# Shaping a minibinder against a SciE-type protein

Our target is a SciE-type virulence protein from Achromobacter. The site combines a helical stretch with neighbouring strands and loops, where hydrophobic side chains lie among acidic ones.

Here is the target sequence: MPPIDDQIAKPRDSLRHLLGGRTLAAAIDDAAIQLRKQPAHVSLRWLLFQLLCLEGDWPRALKQLQVWASLDTDHLREAQMLRELLRAESYRAEVMKGRKQPGWLDEPPAWTSLLSQAAAALAGAHPEYADDLRRRALDNAPDAPGHANPGTGFSWISDSDTRLGPICELMFSGGYRWVPFACIASLSFPPVARALDLIWRPCKVTLHDNTVLSTYMPSRYPLIQGETDAQKLGAVTVWHDRSETTVTGVGQRTWITDSGEIGMLNVLSMHFEGQSIEVA

And here is our starting binder, 72 residues long: GASEEQKEAILREAKKILDENADDPVEGLFKVLKLAREATGSFSAVLQINSLFRENGRLDVEEVLEIIAKAL

Computed backbone of the complex, before any changes:
Amino acid sequence: MPPIDDQIAKPRDSLRHLLGGRTLAAAIDDAAIQLRKQPAHVSLRWLLFQLLCLEGDWPRALKQLQVWASLDTDHLREAQMLRELLRAESYRAEVMKGRKQPGWLDEPPAWTSLLSQAAAALAGAHPEYADDLRRRALDNAPDAPGHANPGTGFSWISDSDTRLGPICELMFSGGYRWVPFACIASLSFPPVARALDLIWRPCKVTLHDNTVLSTYMPSRYPLIQGETDAQKLGAVTVWHDRSETTVTGVGQRTWITDSGEIGMLNVLSMHFEGQSIEVA
Amino acid sequence: GASEEQKEAILREAKKILDENADDPVEGLFKVLKLAREATGSFSAVLQINSLFRENGRLDVEEVLEIIAKAL
Repeated sequence: MPPIDDQIAKPRDSLRHLLGGRTLAAAIDDAAIQLRKQPAHVSLRWLLFQLLCLEGDWPRALKQLQVWASLDTDHLREAQMLRELLRAESYRAEVMKGRKQPGWLDEPPAWTSLLSQAAAALAGAHPEYADDLRRRALDNAPDAPGHANPGTGFSWISDSDTRLGPICELMFSGGYRWVPFACIASLSFPPVARALDLIWRPCKVTLHDNTVLSTYMPSRYPLIQGETDAQKLGAVTVWHDRSETTVTGVGQRTWITDSGEIGMLNVLSMHFEGQSIEVA
Repeated sequence: GASEEQKEAILREAKKILDENADDPVEGLFKVLKLAREATGSFSAVLQINSLFRENGRLDVEEVLEIIAKAL
């Protein structure tokens, strides 16, 4: 089996030597040891912050972010944005466990409310009721035909994770929101360039009403426990059947279409067909 | 609602797709997912079929037909 650096580097060349053949834990320890000797080393502090985010050690990541922010006033705006992402990630974990409701752009379509209710029903130990709600939600979800670049056209798209179906998770304006693909005219991502992009990719969202949102889209499914380094870094995804209608992922976000699977880290843009206006 | 004749025709086409693509199960998967979404209007059915493929590395014809039939 290839080293984890090779698994990451194949699709994301800029990250070819992120771990240098080490485990994620070893890379974290090495960075922490060097920072004890050079506590004001800016780029190493930034690396440690990113590695801790990949690990999912959010308390230590926040501490490193605060130090990084203190080292240069030019970091303060980005540090504030990253603190908001950490808070949104914590909220996302609760939503995906069925303990909280997601945010929305507007009043949600009924099918999206049913999907969040299914998560709550499963959390409440009512798996058959959760299955019914999820089936009804997903069966009322609209197609969002479009195309991916790189990639091909498709007549419909869904997240492979049934907690979401044809919903995008978006983080912006200090919040965590579910936005159906059907509301989206386009998605645009910069090429993957830094380790944080394996967790949250910057994403410009244009809605069908031409509203433009500067967001982040989570690049991996929420961590649970016992993940491998490859899963944490989005080099692989594993799937768990939780019930008849419930399949959850650990690893890189993967969309399914009628034309093929799409790994989120491989996409630069998506464009969706507009709604037709009928002339009376 | 599809008529019983329409349901039988859909199931026959799904079986034909799976049989014709037995030596290329990834191609069979995406062809049957396309048929299933069009015929049933069900993302639940689509995601269930995809999960079977991920679990087994192939699609059992009878299990796929059962999922589609339930969604019709």

We have no binding measurements; every structure and effect we discuss comes from a computational prediction. The binder meets the site through its second and third helices and the loop between them. Each trial alters the parent sequence, meaning the best design so far, and is compared with it.

## Trial 1: F43L and N50A

We begin in the binder's third helix, with F43L and N50A. Phe43 rests against the target's Leu138, Ala141, Trp156, Ser158 and Pro166, while Asn50 touches its Ile256.

For the binder carrying both, predicted association is favored over the parent sequence, so we carry both forward. Leu43 keeps those neighbours except Ala141, and Ala50 only grazes Ile256. The binder's Leu43 backbone and Ser44 side chain gain hydrogen bonds to the target's Asp139, although its Leu33 and Lys34 lose their packing. Smaller side chains may let the helix settle against Asp139, but we cannot credit either substitution alone.

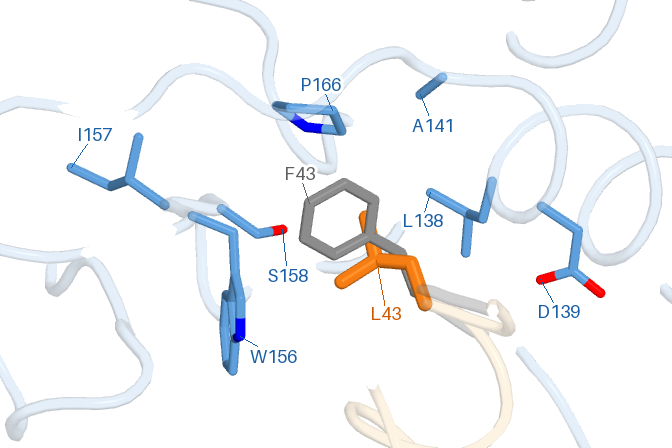
F43L, with the old side chain in gray, the new one in orange and target residues, including Leu138, Trp156 and Pro166, in blue. Dashes in these pictures mark polar contacts in a single prediction; a bond that most other predictions lack is treated as absent in the text.

## Trial 2: L33H and S44V

Now take L33H with S44V. The binder's Leu33 brushes the target's Trp156 and Ile256. Ser44 lies against the target's Arg135 and Leu138 and hydrogen-bonds to Asp139 through both backbone and side chain.

Together, these render the modelled binder far less sticky. His33 contacts Ile256, and Val44 contacts Leu138 and the target's Thr245, but position 44 no longer bonds to Asp139. That loss is a plausible cause, though His33 may contribute.

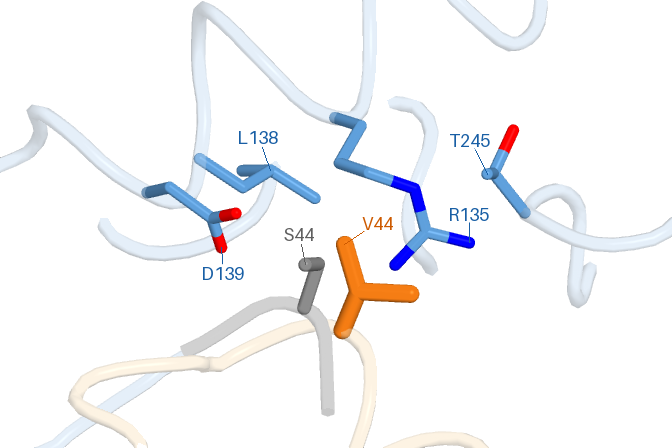
S44V beside the target's Arg135, Leu138, Asp139 and Thr245.

## Trial 3: L29W

L29W enlarges a residue in the binder's second helix that has no consistent contact with the target.

This substitution is predicted to be detrimental to binding. Trp29 reaches the target's Ile256 and Glu261, while the binder's Phe30 loses Ile256. Perhaps the bulky ring crowds this edge of the interface.

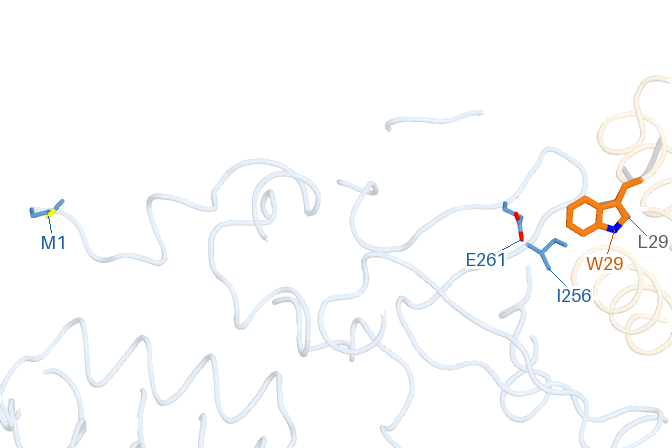
L29W with the target's Ile256 and Glu261.

## Trial 4: L43R

With L43R we bring a charge to the binder's Leu43, which nestles among the target's Leu138, Trp156, Ser158 and Pro166.

Predicted binding is severely impaired. Arg43 forms a salt bridge with the target's Asp143 and hydrogen bonds to the backbone of Leu138 and Ala141, but leaves Trp156 and Ser158. Those bonds probably cannot repay the cost of burying a charge in a largely hydrophobic pocket.

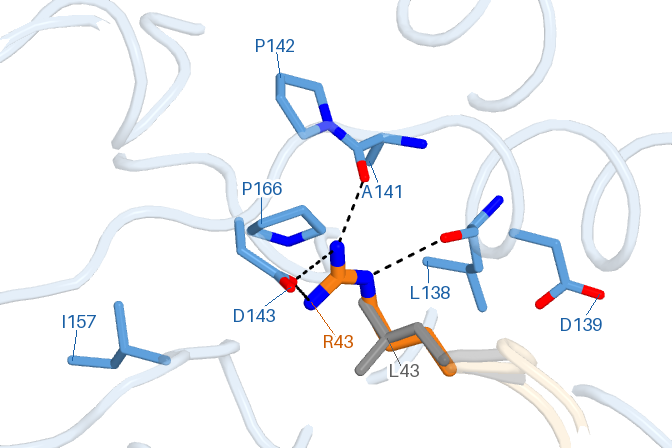
L43R among the target's Leu138, Ala141, Asp143 and Pro166.

## Trial 5: L33F and S44F

L33F and S44F put aromatic rings in place of the binder's Leu33, which skims the target's Trp156 and Ile256, and Ser44, which bonds to its Asp139.

For this binder, computed association is strongly disfavored relative to the parent sequence. Phe33 packs against Trp156 and Ile256, and Phe44 against the target's Arg135, Leu138 and Thr245. Phe44 keeps its backbone bond to Asp139, but the side-chain bond disappears, as does the backbone bond from the binder's Leu43. Suspicion again falls on position 44, although the pairing prevents a clean assignment.

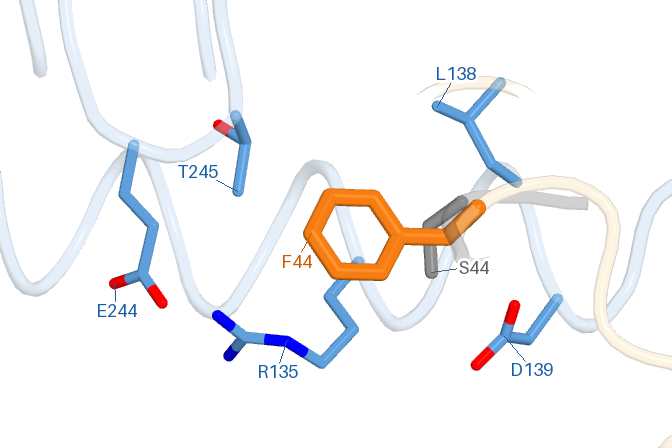
S44F with the target's Arg135, Leu138, Asp139 and Thr245.

## Trial 6: S42K

Let us move to the binder's loop for S42K. Here Ser42 hydrogen-bonds to the target's Asp139.

The substitution leaves the modelled binder about as sticky as before, and we keep serine. Lys42 lies against Asp139 without a salt bridge. The serine's bond seems dispensable, or perhaps general charge attraction makes up for it.

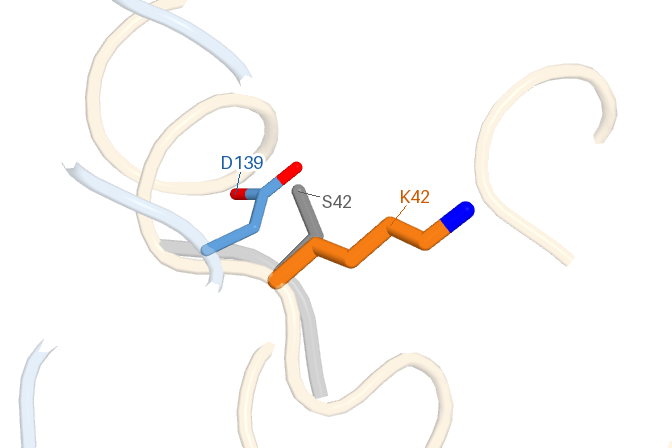
S42K next to the target's Asp139.

## Trial 7: F30Y

F30Y adds a hydroxyl to the binder's Phe30, a second-helix ring resting on the target's Ile256 and Gly260.

We find it predicted to be roughly neutral for binding, so phenylalanine stays. Tyr30 keeps Gly260 and gives up Ile256, with no new hydrogen bond. Either ring appears to serve here.

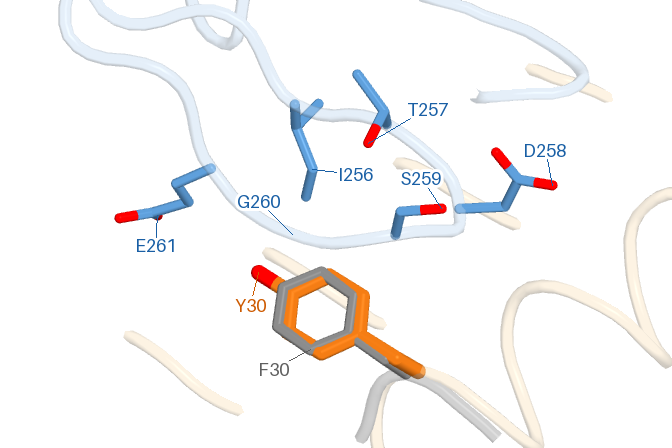
F30Y near the target's Ile256 and Gly260.

## Trial 8: S51N and F53L

Next come S51N and F53L in the binder's third helix. Ser51 hydrogen-bonds to the target's Asp241, while Phe53 has no lasting target contact.

Computed binding is essentially preserved, and the parent sequence stands. Asn51 trades the bond for contact with the target's Val247, and Leu53 just reaches its Ile4. Both positions may be tolerant, or their effects may cancel.

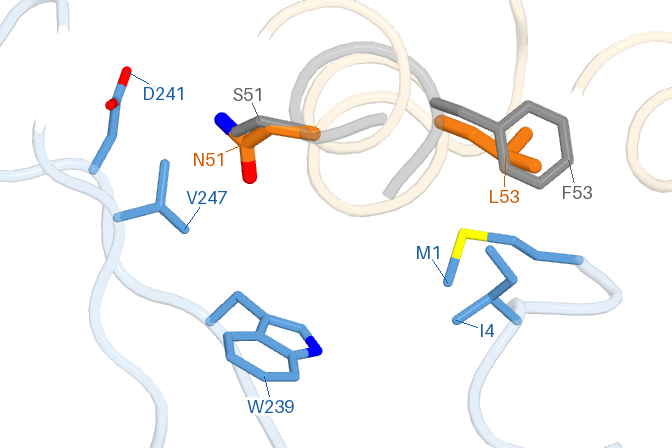
S51N and F53L with the target's Ile4, Asp241 and Val247.

## Trial 9: R54G

R54G removes the side chain of the binder's Arg54, which hydrogen-bonds to the target's Ser160, lies against Trp239 and forms a salt bridge with Glu261.

With glycine here, predicted association is disfavored. Gly54 keeps none of these contacts, and the binder's Ser51 shifts from the target's Asp241 to Val247. Arginine likely suits this aromatic and acidic corner, and glycine may also loosen the helix.

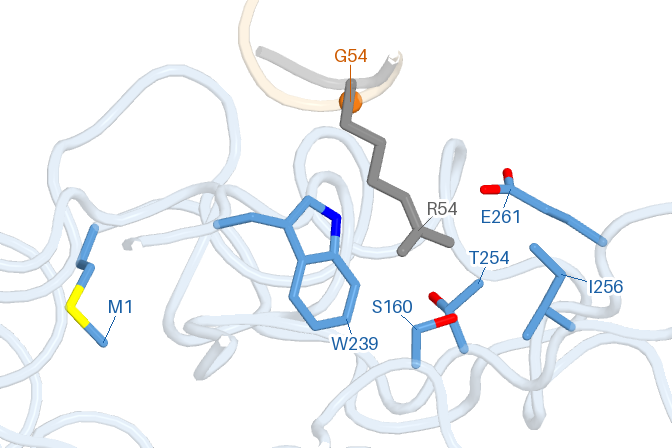
R54G with the target's Ser160, Trp239 and Glu261.

## Trial 10: K34R

K34R exchanges one positive side chain for another in the binder's second helix. In the parent sequence, Lys34 makes no persistent target contact.

This renders the modelled binder stickier, and we adopt it. Arg34 lies along the target's Asp258 and hydrogen-bonds to its backbone. Since the charge is unchanged, arginine's reach and broad hydrogen-bonding tip are the likely advantage.

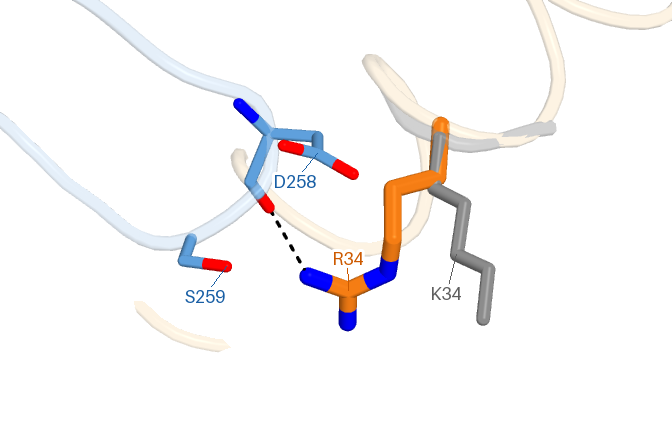
K34R beside the target's Asp258 and Ser259.

## Trial 11: S42H

S42H returns us to the binder's Ser42 and its hydrogen bond with the target's Asp139.

Applied to this binder, it is predicted to be about neutral, so we leave it behind. His42 both bonds to and packs against Asp139, while the binder's Leu43 loses the target's Ser158. As with lysine, this loop position seems to have room for a larger polar residue.

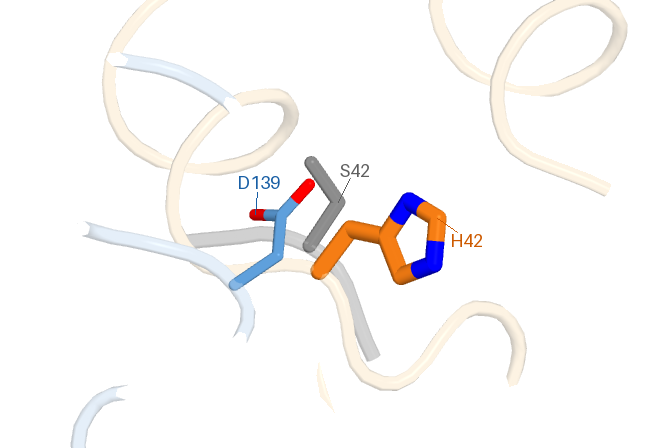
S42H next to the target's Asp139.

## Trial 12: S44K

S44K alters only the binder's Ser44, which sits against the target's Arg135 and Leu138 and bonds to Asp139.

Predicted binding is drastically impaired. The model cannot place the binder with confidence, so we have no reliable new contacts to read. Lysine may be too long for this spot, or repelled by Arg135. Alongside the valine and phenylalanine trials, this suggests a need for a small hydrogen-bonding side chain.

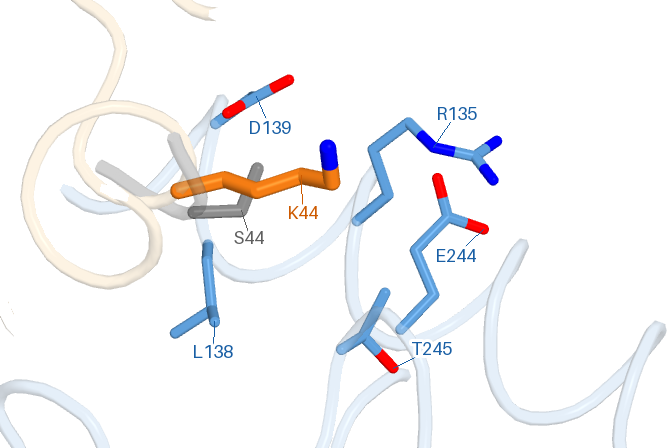
S44K with the target's Arg135, Leu138 and Asp139.

## Trial 13: L47H

Consider L47H, in the binder's third helix, where Leu47 touches the target's Thr162.

For the binder carrying histidine, computed association is favored, and it joins the parent sequence. His47 keeps Thr162, adds contact with the target's Ser160 and hydrogen-bonds to Ser158. The binder's Arg37 also regains a bond to the backbone of the target's Ala141. A polar ring probably matches this hydroxyl-rich patch better than leucine does.

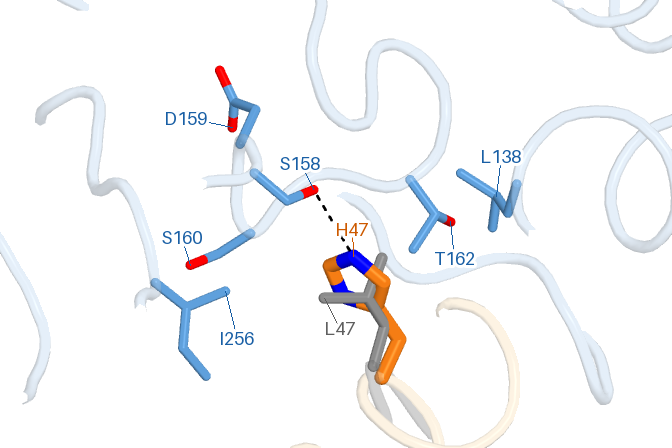
L47H with the target's Ser158, Ser160 and Thr162.

## Trial 14: L43V

L43V shortens the binder's Leu43, which now contacts the target's Leu138, Ser158 and Pro166, with a backbone bond to Asp139.

This makes the modelled binder much less sticky. Val43 retains only Leu138 and the backbone bond. The binder's Ser44 loses its packing, and its Arg37 loses the bond to the target's Ala141. Valine is probably too short to fill the pocket and steady its neighbours.

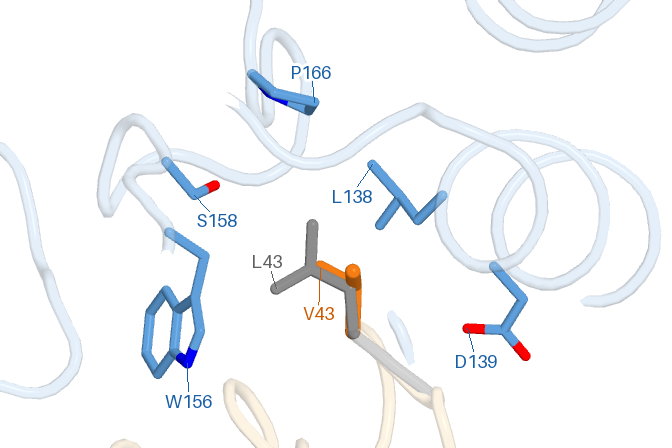
L43V with the target's Leu138, Ser158 and Pro166.

## What this target wants

The best design comes from trial 13 and carries K34R, F43L, L47H and N50A. Its interface is modelled with confidence, and it is predicted to bind far better than our starting binder.

Here is its sequence: GASEEQKEAILREAKKILDENADDPVEGLFKVLRLAREATGSLSAVHQIASLFRENGRLDVEEVLEIIAKAL

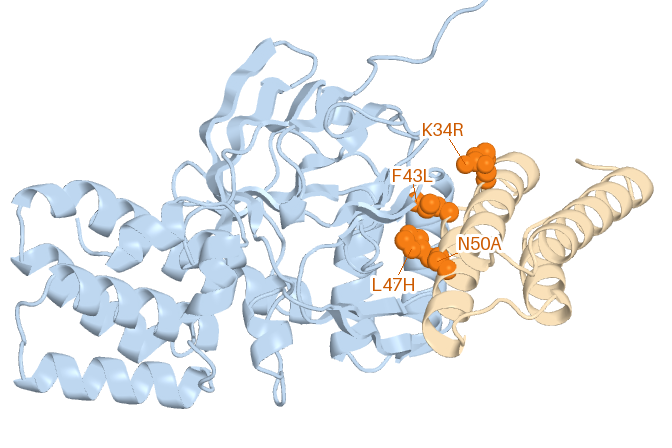
The final complex, with the target in pale blue, the binder in pale orange and side chains that differ from the start as orange spheres.

So what do the predictions favor? At the centre, they favor a hydrophobic residue at binder position 43, long enough to reach from the target's Leu138 to Pro166, and serine at 44 to engage Asp139. They favor histidine at 47 for the target's Ser158 patch, and arginines at 34 and 54 for its Asp258 backbone and Glu261. The binder's Arg37, paired with the target's Asp143, and Val46, against its Trp156, also form part of the interface but go untested.

Binder position 42 accepts the polar residues we try, and position 30 takes phenylalanine or tyrosine. The predictions disfavor a positive charge or a short side chain at 43, larger residues at 44, tryptophan at 29 and glycine at 54. On this target, added contacts seem to help only when the side chain fits the space and chemistry around it.